The target is a co-chaperone DjlA N-terminal domain-containing protein from Bacteroidota.

Target (residues unprefixed): MQTKQTAHPLDKLLDTQQKKLAFFQNLILVAAADGRLDKDEGDFLVQIGQRLGLSYDDVRPIADNLSVLSFVVAADGLQRTLELQTLVQMMLQDGQIDPREYGLCLEYANRVGYNKQILDDMVTQLAGGAPDAGRNPPTVS

Starting antibody Fv (heavy chain H:, light chain L:, each numbered sequentially): VH: QVQLLQSGAELVRPGSSVKISCKASGYDFTNSYMHWVKQRPGQGLEWIGQIFLLRGDTHYNGNFRDKATLTADKSSSTAYMHLSSLTSEDSAVYFCARRTLLFWAFYYWGQGTLVTVSA VL: DIQMTQSPASLSVSVGETVTITCRASENIGNDLIWYQQKQGKSPQLLVYAATNLIDGVPSRFSGSGSGTQYSLKINSLQSEDFGSYYCQHYYEKPWTFGAGTKLEIK

A model of the two together, with the target as the first chain:
Amino acid sequence: MQTKQTAHPLDKLLDTQQKKLAFFQNLILVAAADGRLDKDEGDFLVQIGQRLGLSYDDVRPIADNLSVLSFVVAADGLQRTLELQTLVQMMLQDGQIDPREYGLCLEYANRVGYNKQILDDMVTQLAGGAPDAGRNPPTVS
Amino acid sequence: QVQLLQSGAELVRPGSSVKISCKASGYDFTNSYMHWVKQRPGQGLEWIGQIFLLRGDTHYNGNFRDKATLTADKSSSTAYMHLSSLTSEDSAVYFCARRTLLFWAFYYWGQGTLVTVSA
Amino acid sequence: DIQMTQSPASLSVSVGETVTITCRASENIGNDLIWYQQKQGKSPQLLVYAATNLIDGVPSRFSGSGSGTQYSLKINSLQSEDFGSYYCQHYYEKPWTFGAGTKLEIK
């Protein structure tokens, strides 16, 4: 699709509180799979919540009730892609890739039916399609 | 509604010990951290330590390593702090406080338990 | 351990004034800064998390700012219910430590 006037598709697809909370719920479930949350992962999720316009009270019930919540894959493939794109954009925002944030993105991608190749392609694309020669996709070590 | 209800005030002698309880309701007790905070008059707040209620593992402020022991009883949704070898420096209000898993701030606080160590 | 230096220790101010309370960390703590309010004889109450984010229900006259080692809590147009003590806390690494507090009193 080649539309110059495409509004930010994320704004359109995550235009309700319910969609934002569902996306955020999935992120917490991935990050806290063992009932704990690494501080750097938690800080990343707080930033994502802020990007989504979620308040403390919006998120608190999710964090308080993880044991009875389930991961729910969005039925719309475009929505799944835009959700992952949001994660990758947030990971890339300071110009460096944190391995723990990358690990979260990868686990999320796998849970929604993607794979590492798709994630890495997205990372390369969103890292700016920079014109400078020698740009390489980040390597997680 | 989340509530943290602490046991009542204690008046004790030096060298003794005390066990303070913090009963939680209104949330999943085990999937969270319980923290304890000391407040002496005019001295501000001091973090004592934490317990992860699901597994029972603890982390202490080094200043309290030999003073405080944190435990929990999942079946009664109650966290405990045992203070040993009490001195006048241990006279304070002690709070339990809970943070949500995601946010590293104490949103929920108990009402405080006054411990007075009378010389 | 990271030290939190809070100032002033006390303020005597009138309703309607604007006040600023500061907190300095002995090391860079990024955004890992919290503000609490404590009324006489009550438990602390969370006001701000991650240096700048207000808890729901906290009046918009409160704001948190700062990063690195220098942080402020500002109260615009002070109201009678704002008097009490204020504490900053870091959570950058354990042990978590608090500032010594600022007592805000009616003039």

Every structure and every statement about binding here comes from computation, not from experiment.

Candidate 1 is H:L102->M/H:F103->H/L:D56->F. In CDR-H3, H:L102 sits against F24, L37, G42, L45 and V46, and H:F103 against V46, Y56 and V59. L:D56 hydrogen-bonds to S55 and the D57 backbone. Predicted binding is much weaker, so the starting sequence remains the working design. No reliable pose emerges, but polar histidine may suit this hydrophobic patch poorly.

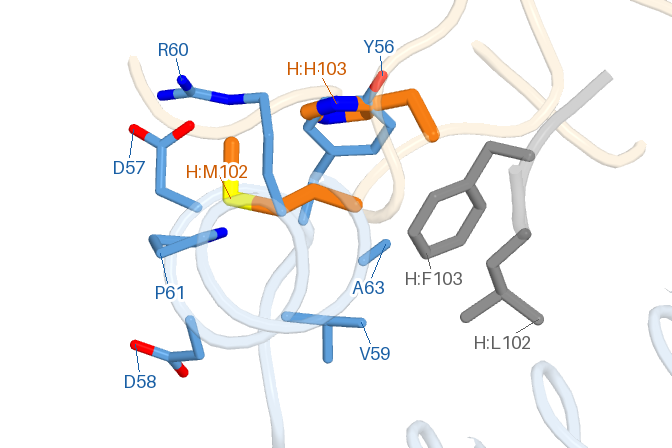
H:L102->M/H:F103->H overlaid on the starting pose near Y56, V59 and R60, with old side chains gray, new ones orange and target residues blue. The close-ups each come from a single predicted structure, whose polar contacts are dashed; the text counts only contacts that most of the models share.

Candidate 2 is H:D28->T/H:R55->Y/L:Y91->N. H:D28 hydrogen-bonds to S67, H:R55 bonds to the D34 backbone near the like-charged R36, and L:Y91 rests on K39. The result is a predicted loss. The new contacts are uncertain; one possible cost is removing the aromatic ring from the lysine.

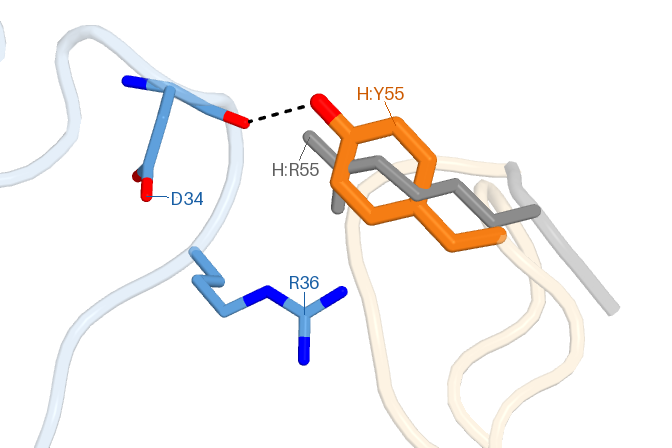
H:R55->Y beside D34 and R36.

Candidate 3, H:L102->I/H:Y107->L, alters the leucine in the hydrophobic patch and a tyrosine lying against Y56 and R60. The modelled interaction gets much weaker. With no dependable pose, the cause is a guess: isoleucine branches nearer the backbone and may fit badly, though the tyrosine mutation could also contribute.

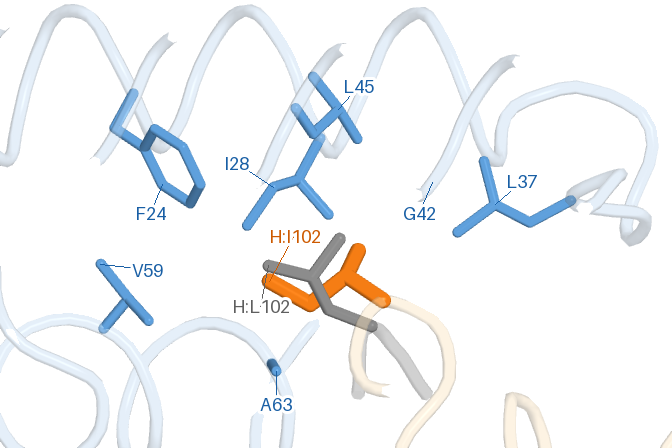
H:L102->I among F24, I28, L37 and L45.

Candidate 4 is H:L101->H/L:D32->E/L:D56->E. H:L101 lies along the G35–L37 loop, L:D32 forms a salt bridge with K39, and L:D56 contacts S55 and D57. The set is predicted to destabilize the complex greatly. Its geometry is unresolved, but the longer acids may overshoot their partners, or the rigid histidine may crowd the loop.

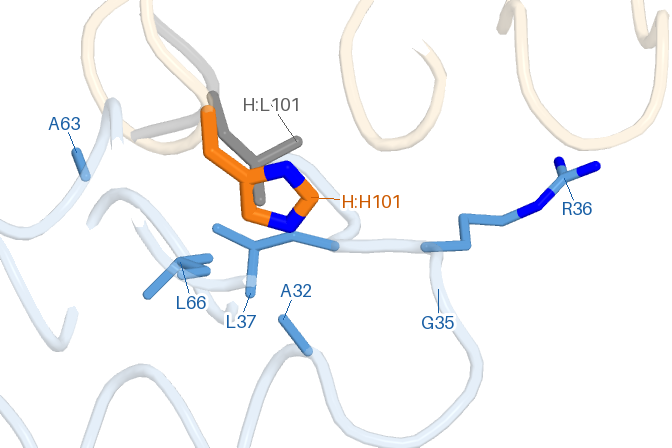
H:L101->H beside G35, R36 and L37.

Candidate 5, H:F103->D/L:Y49->F, replaces the ring covering V46, Y56 and V59 and removes the hydroxyl from a framework tyrosine touching Y56. A large predicted loss follows. The binder cannot be placed with confidence, and burying a charge against the valines is the likelier cause.

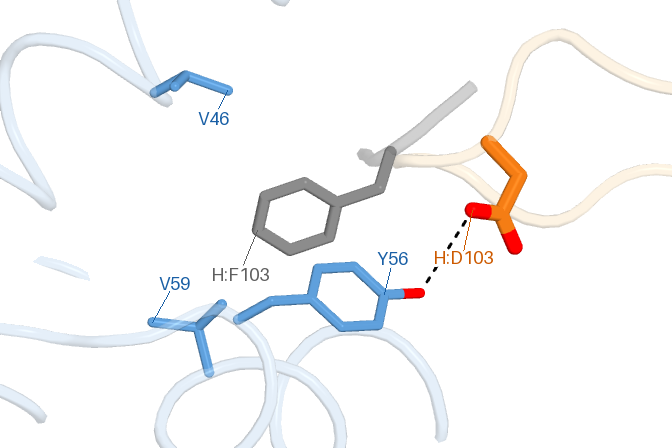
H:F103->D with V46, Y56 and V59.

Candidate 6 is H:L54->Y/H:R98->L. H:L54 only grazes D34, while H:R98 forms a salt bridge with D64. Predicted binding is weaker. No new contacts can be trusted, but leucine cannot pair with the charge of D64, which plausibly accounts for the decline.

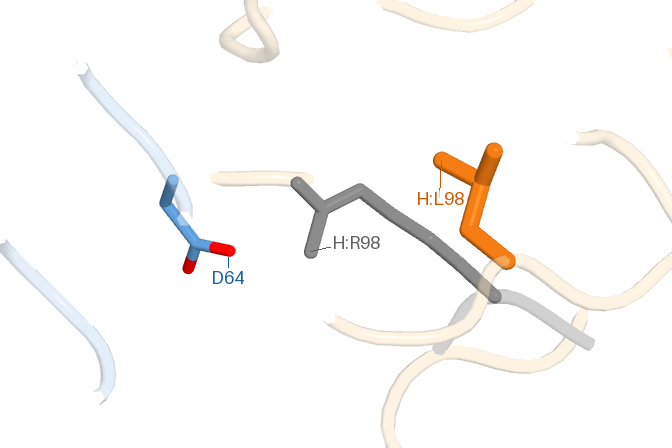
H:R98->L opposite D64.

Candidate 7 is H:Y33->S/H:L101->Q/H:W104->Q. H:Y33 brushes R36, H:L101 lines the G35–L37 loop, and H:W104 covers D38, K39 and G42. The modelled interaction gets weaker. The pose is unsettled; losing tryptophan's broad surface may matter, although no mutation is tested alone.

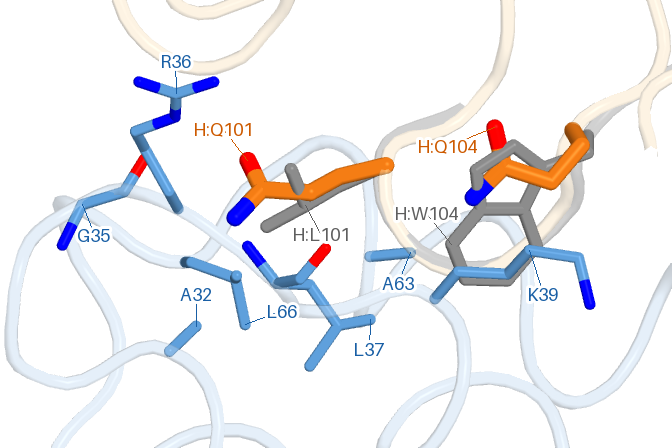
H:L101->Q/H:W104->Q with G35, R36, L37 and K39.

Candidate 8, H:L102->E/L:Y91->F, changes the leucine facing F24, L37 and L45 and the tyrosine on K39. Predicted binding is far weaker. There is no credible pose to inspect, but a carboxylate in the hydrophobic patch probably costs more than the missing hydroxyl.

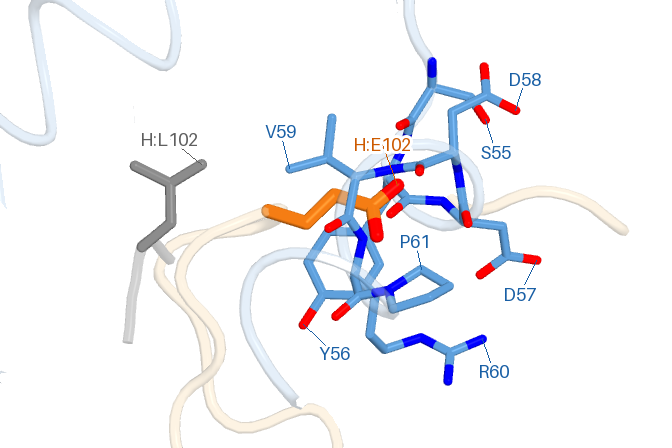
H:L102->E overlaid on the working design's pose, with the target's S55–P61 stretch.

Candidate 9 is L:G30->D/L:Y92->D. L:G30 has no lasting contact with the target, and L:Y92 just reaches K39. Predicted binding is essentially unchanged, and neither mutation is kept. L:D30 still finds no steady partner and L:D92 only skims K39, so both positions seem peripheral.

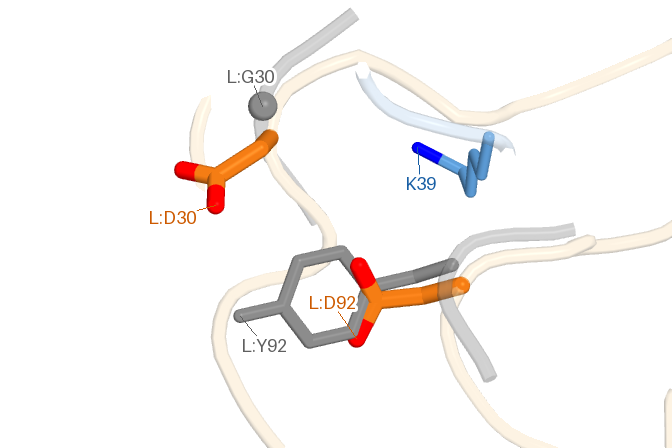
L:G30->D/L:Y92->D shown with K39.

Candidate 10, H:L101->Q/L:Y91->D, replaces the leucine along G35–L37 and the ring against K39. The pair is predicted to destabilize the complex severely. Contacts cannot be assigned, but the result suggests that an acid near K39 may be no substitute for aromatic packing along its side chain.

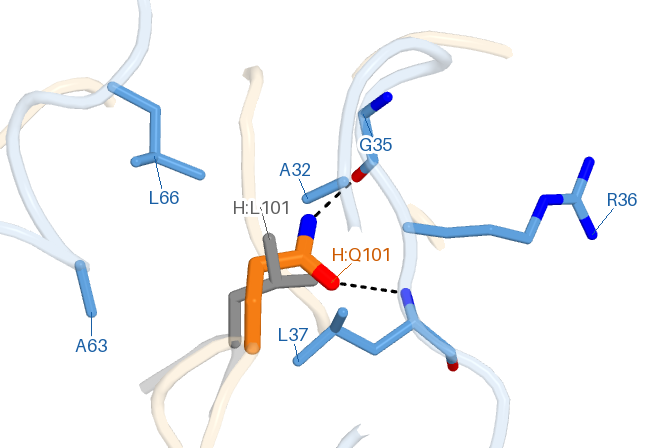
H:L101->Q near G35, R36 and L37.

Candidate 11 is H:D28->L/H:D57->T. H:D28 hydrogen-bonds to S67, and H:D57 in CDR-H2 forms a salt bridge with R36. This gives a predicted loss. The arrangement is uncertain, but leucine's side chain cannot hydrogen-bond and threonine has no charge, so either could be responsible.

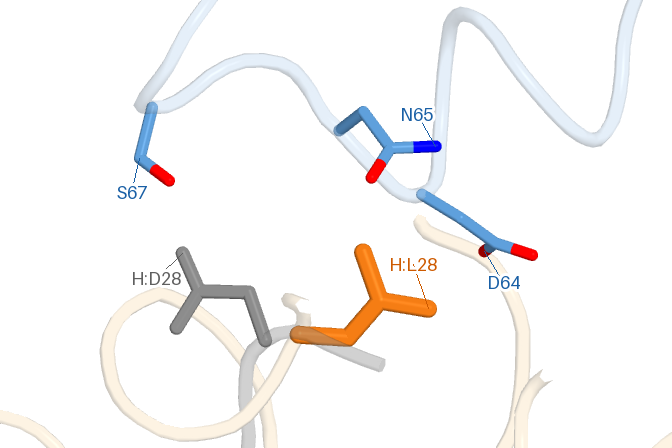
H:D28->L near D64, N65 and S67.

Candidate 12 is H:L53->P/H:L101->Q/L:Y91->S. H:L53 makes no persistent target contact, H:L101 lies on G35–L37, and L:Y91 leans on K39. The modelled interaction gets far weaker, and the working design is still the starting sequence. No clear pose forms. Removal of the L:Y91 ring is again a suspect, and proline may distort CDR-H2.

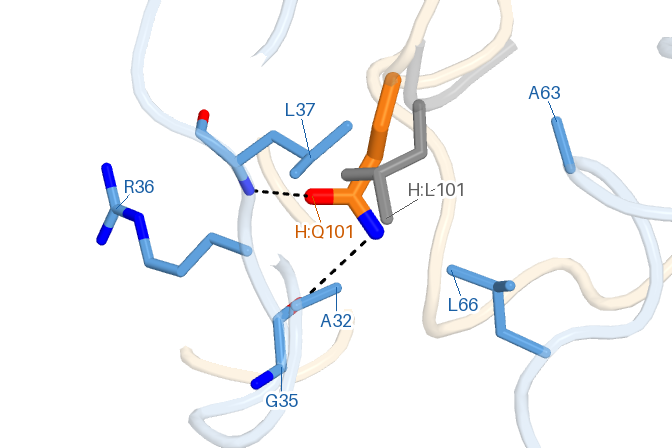
H:L101->Q with the G35–L37 loop, A63 and L66.

Candidate 13 is H:N31->D/H:R55->Y/H:L101->Q. H:N31 lightly contacts G35, L66 and S67, H:R55 bonds to the D34 backbone beside R36, and H:L101 rests on G35–L37. Predicted binding is stronger, and this becomes the working design.

H:D31 hydrogen-bonds to S67 and to the backbone of L66 and S67. H:Y55 keeps the D34 bond and lies against R36, probably relieving repulsion between the arginines. H:Q101 still touches R36 and L37 while bonding to the G35 and L37 backbone, as an amide can beside a loop's free peptide groups. H:T100 shifts from R60 to A63, which H:L102 also reaches. No single mutation can be credited, but the earlier losses involving H:Y55 or H:Q101 now seem more likely due to their companion mutations.

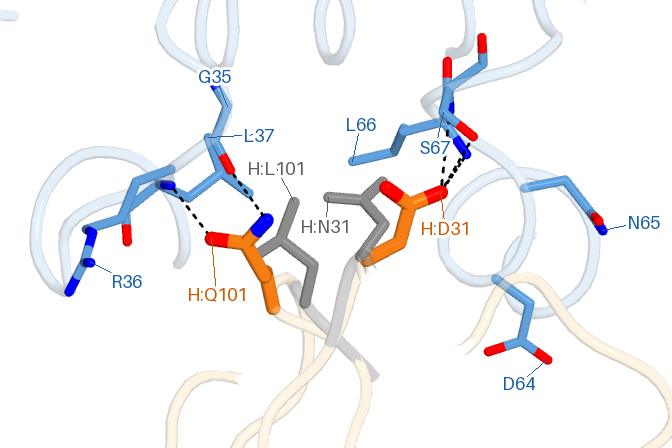
H:N31->D/H:L101->Q with G35–L37 and D64–S67.

Candidate 14 is H:A105->F/H:Y107->D, both in CDR-H3. H:A105 scarcely reaches Y56, while H:Y107 lies against Y56 and R60. The pair is predicted to stabilize the complex and is carried forward.

H:F105 now presses on Y56, and H:D107 both touches and hydrogen-bonds to it. Elsewhere, H:Y27 meets D64 and H:D28 forms a backbone-to-backbone bond with it. H:Y108 loses its hydrogen bonds to R60 and D64, and H:D31 its bond to L66. Giving Y56 both an aromatic and a polar partner may help outweigh those losses.

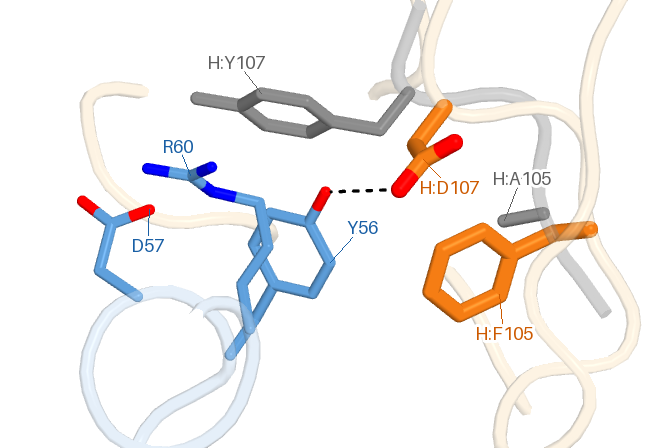
H:A105->F/H:Y107->D around Y56, D57 and R60.

Candidate 15 is H:D28->T/H:Y55->F. H:D28 now hydrogen-bonds to S67 and the D64 backbone, and H:Y55 bonds to the D34 backbone while covering R36. The outcome is a predicted gain, and both mutations join the working design.

H:T28 retains the D64 backbone bond and trades S67 for packing and hydrogen bonds with N65. H:D31 also touches N65 and regains its L66 backbone bond. H:F55 stays on R36 without the D34 bond, suggesting that the ring matters more than the hydroxyl. Small, polar threonine may let CDR-H1 settle more closely along D64–S67.

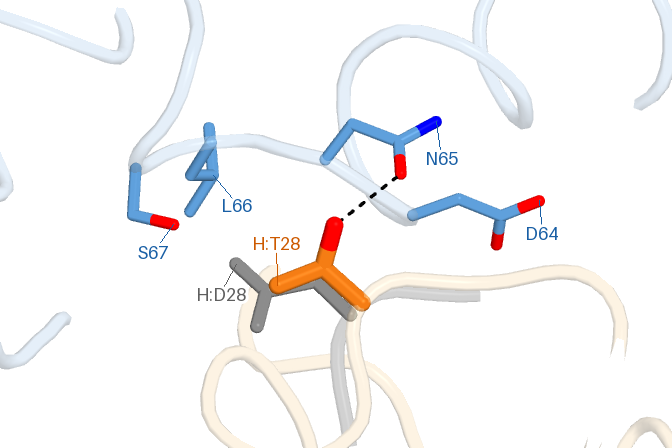
H:D28->T beside D64, N65, L66 and S67.

Candidate 16 is H:Y108->I/L:Y49->Q. H:Y108 rests on R60, and L:Y49 by now only brushes V46 and Q50. Predicted binding is weaker, so neither mutation is kept. Neither new side chain holds a steady target contact. H:L54 gains contact with G35, but H:T28 loses its packing on N65 and L:I55 its packing on Y56. Isoleucine probably cannot replace a flat ring against arginine, though the framework mutation may share the blame.

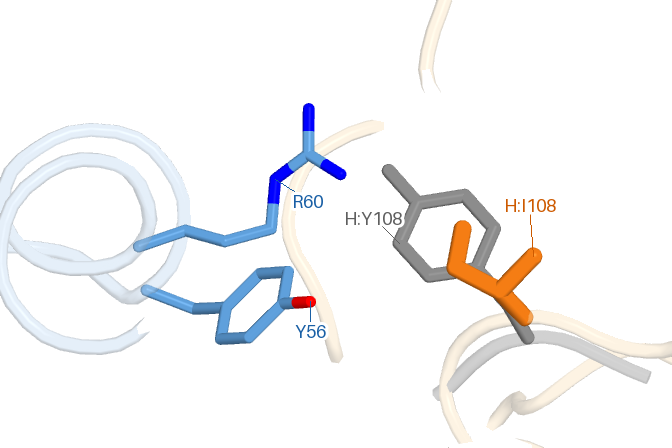
H:Y108->I with Y56 and R60.

The best design overall is candidate 15, with far stronger predicted binding than the start and a confidently modelled interface. It carries H:D28->T/H:N31->D/H:R55->F/H:L101->Q/H:A105->F/H:Y107->D.

Final sequence: VH: QVQLLQSGAELVRPGSSVKISCKASGYTFTDSYMHWVKQRPGQGLEWIGQIFLLFGDTHYNGNFRDKATLTADKSSSTAYMHLSSLTSEDSAVYFCARRTQLFWFFDYWGQGTLVTVSA VL: DIQMTQSPASLSVSVGETVTITCRASENIGNDLIWYQQKQGKSPQLLVYAATNLIDGVPSRFSGSGSGTQYSLKINSLQSEDFGSYYCQHYYEKPWTFGAGTKLEIK

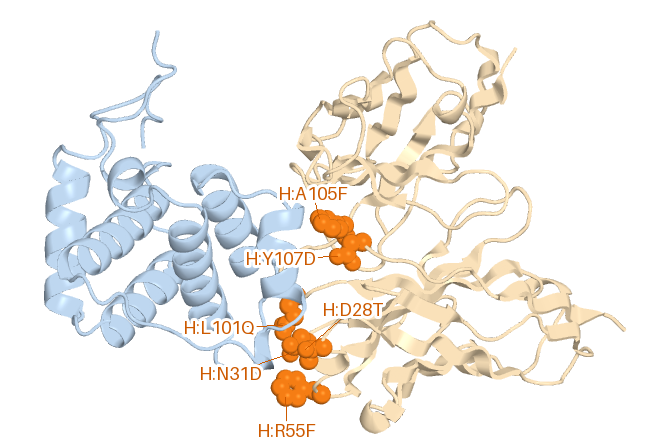
The whole final complex, with the target pale blue, the binder pale orange and side chains that differ from the start as orange spheres.

For this target, the predictions favor a hydrophobic CDR-H3 core, with H:L102 against F24, L37, L45, V46 and A63, and H:F103 against V46, Y56 and V59. Around it they favor aromatic rings on long basic side chains: H:F52 and H:F55 on R36, H:W104 and L:Y91 on K39, and H:Y108 on R60. Y56 suits the aromatic H:F105 together with the polar H:D107. Hydrogen-bonding side chains suit the edges, with H:Q101 at G35–L37 and H:T28 and H:D31 at D64–S67. Salt bridges persist from H:D57 to R36, H:R98 to D64 and L:D32 to K39.

Because the mutations come in groups, each preference is an inference. On that basis, the predictions favor keeping charged or polar residues out of the core, leaving the shape of H:L102 alone, preserving the salt bridges, and avoiding small polar replacements for L:Y91.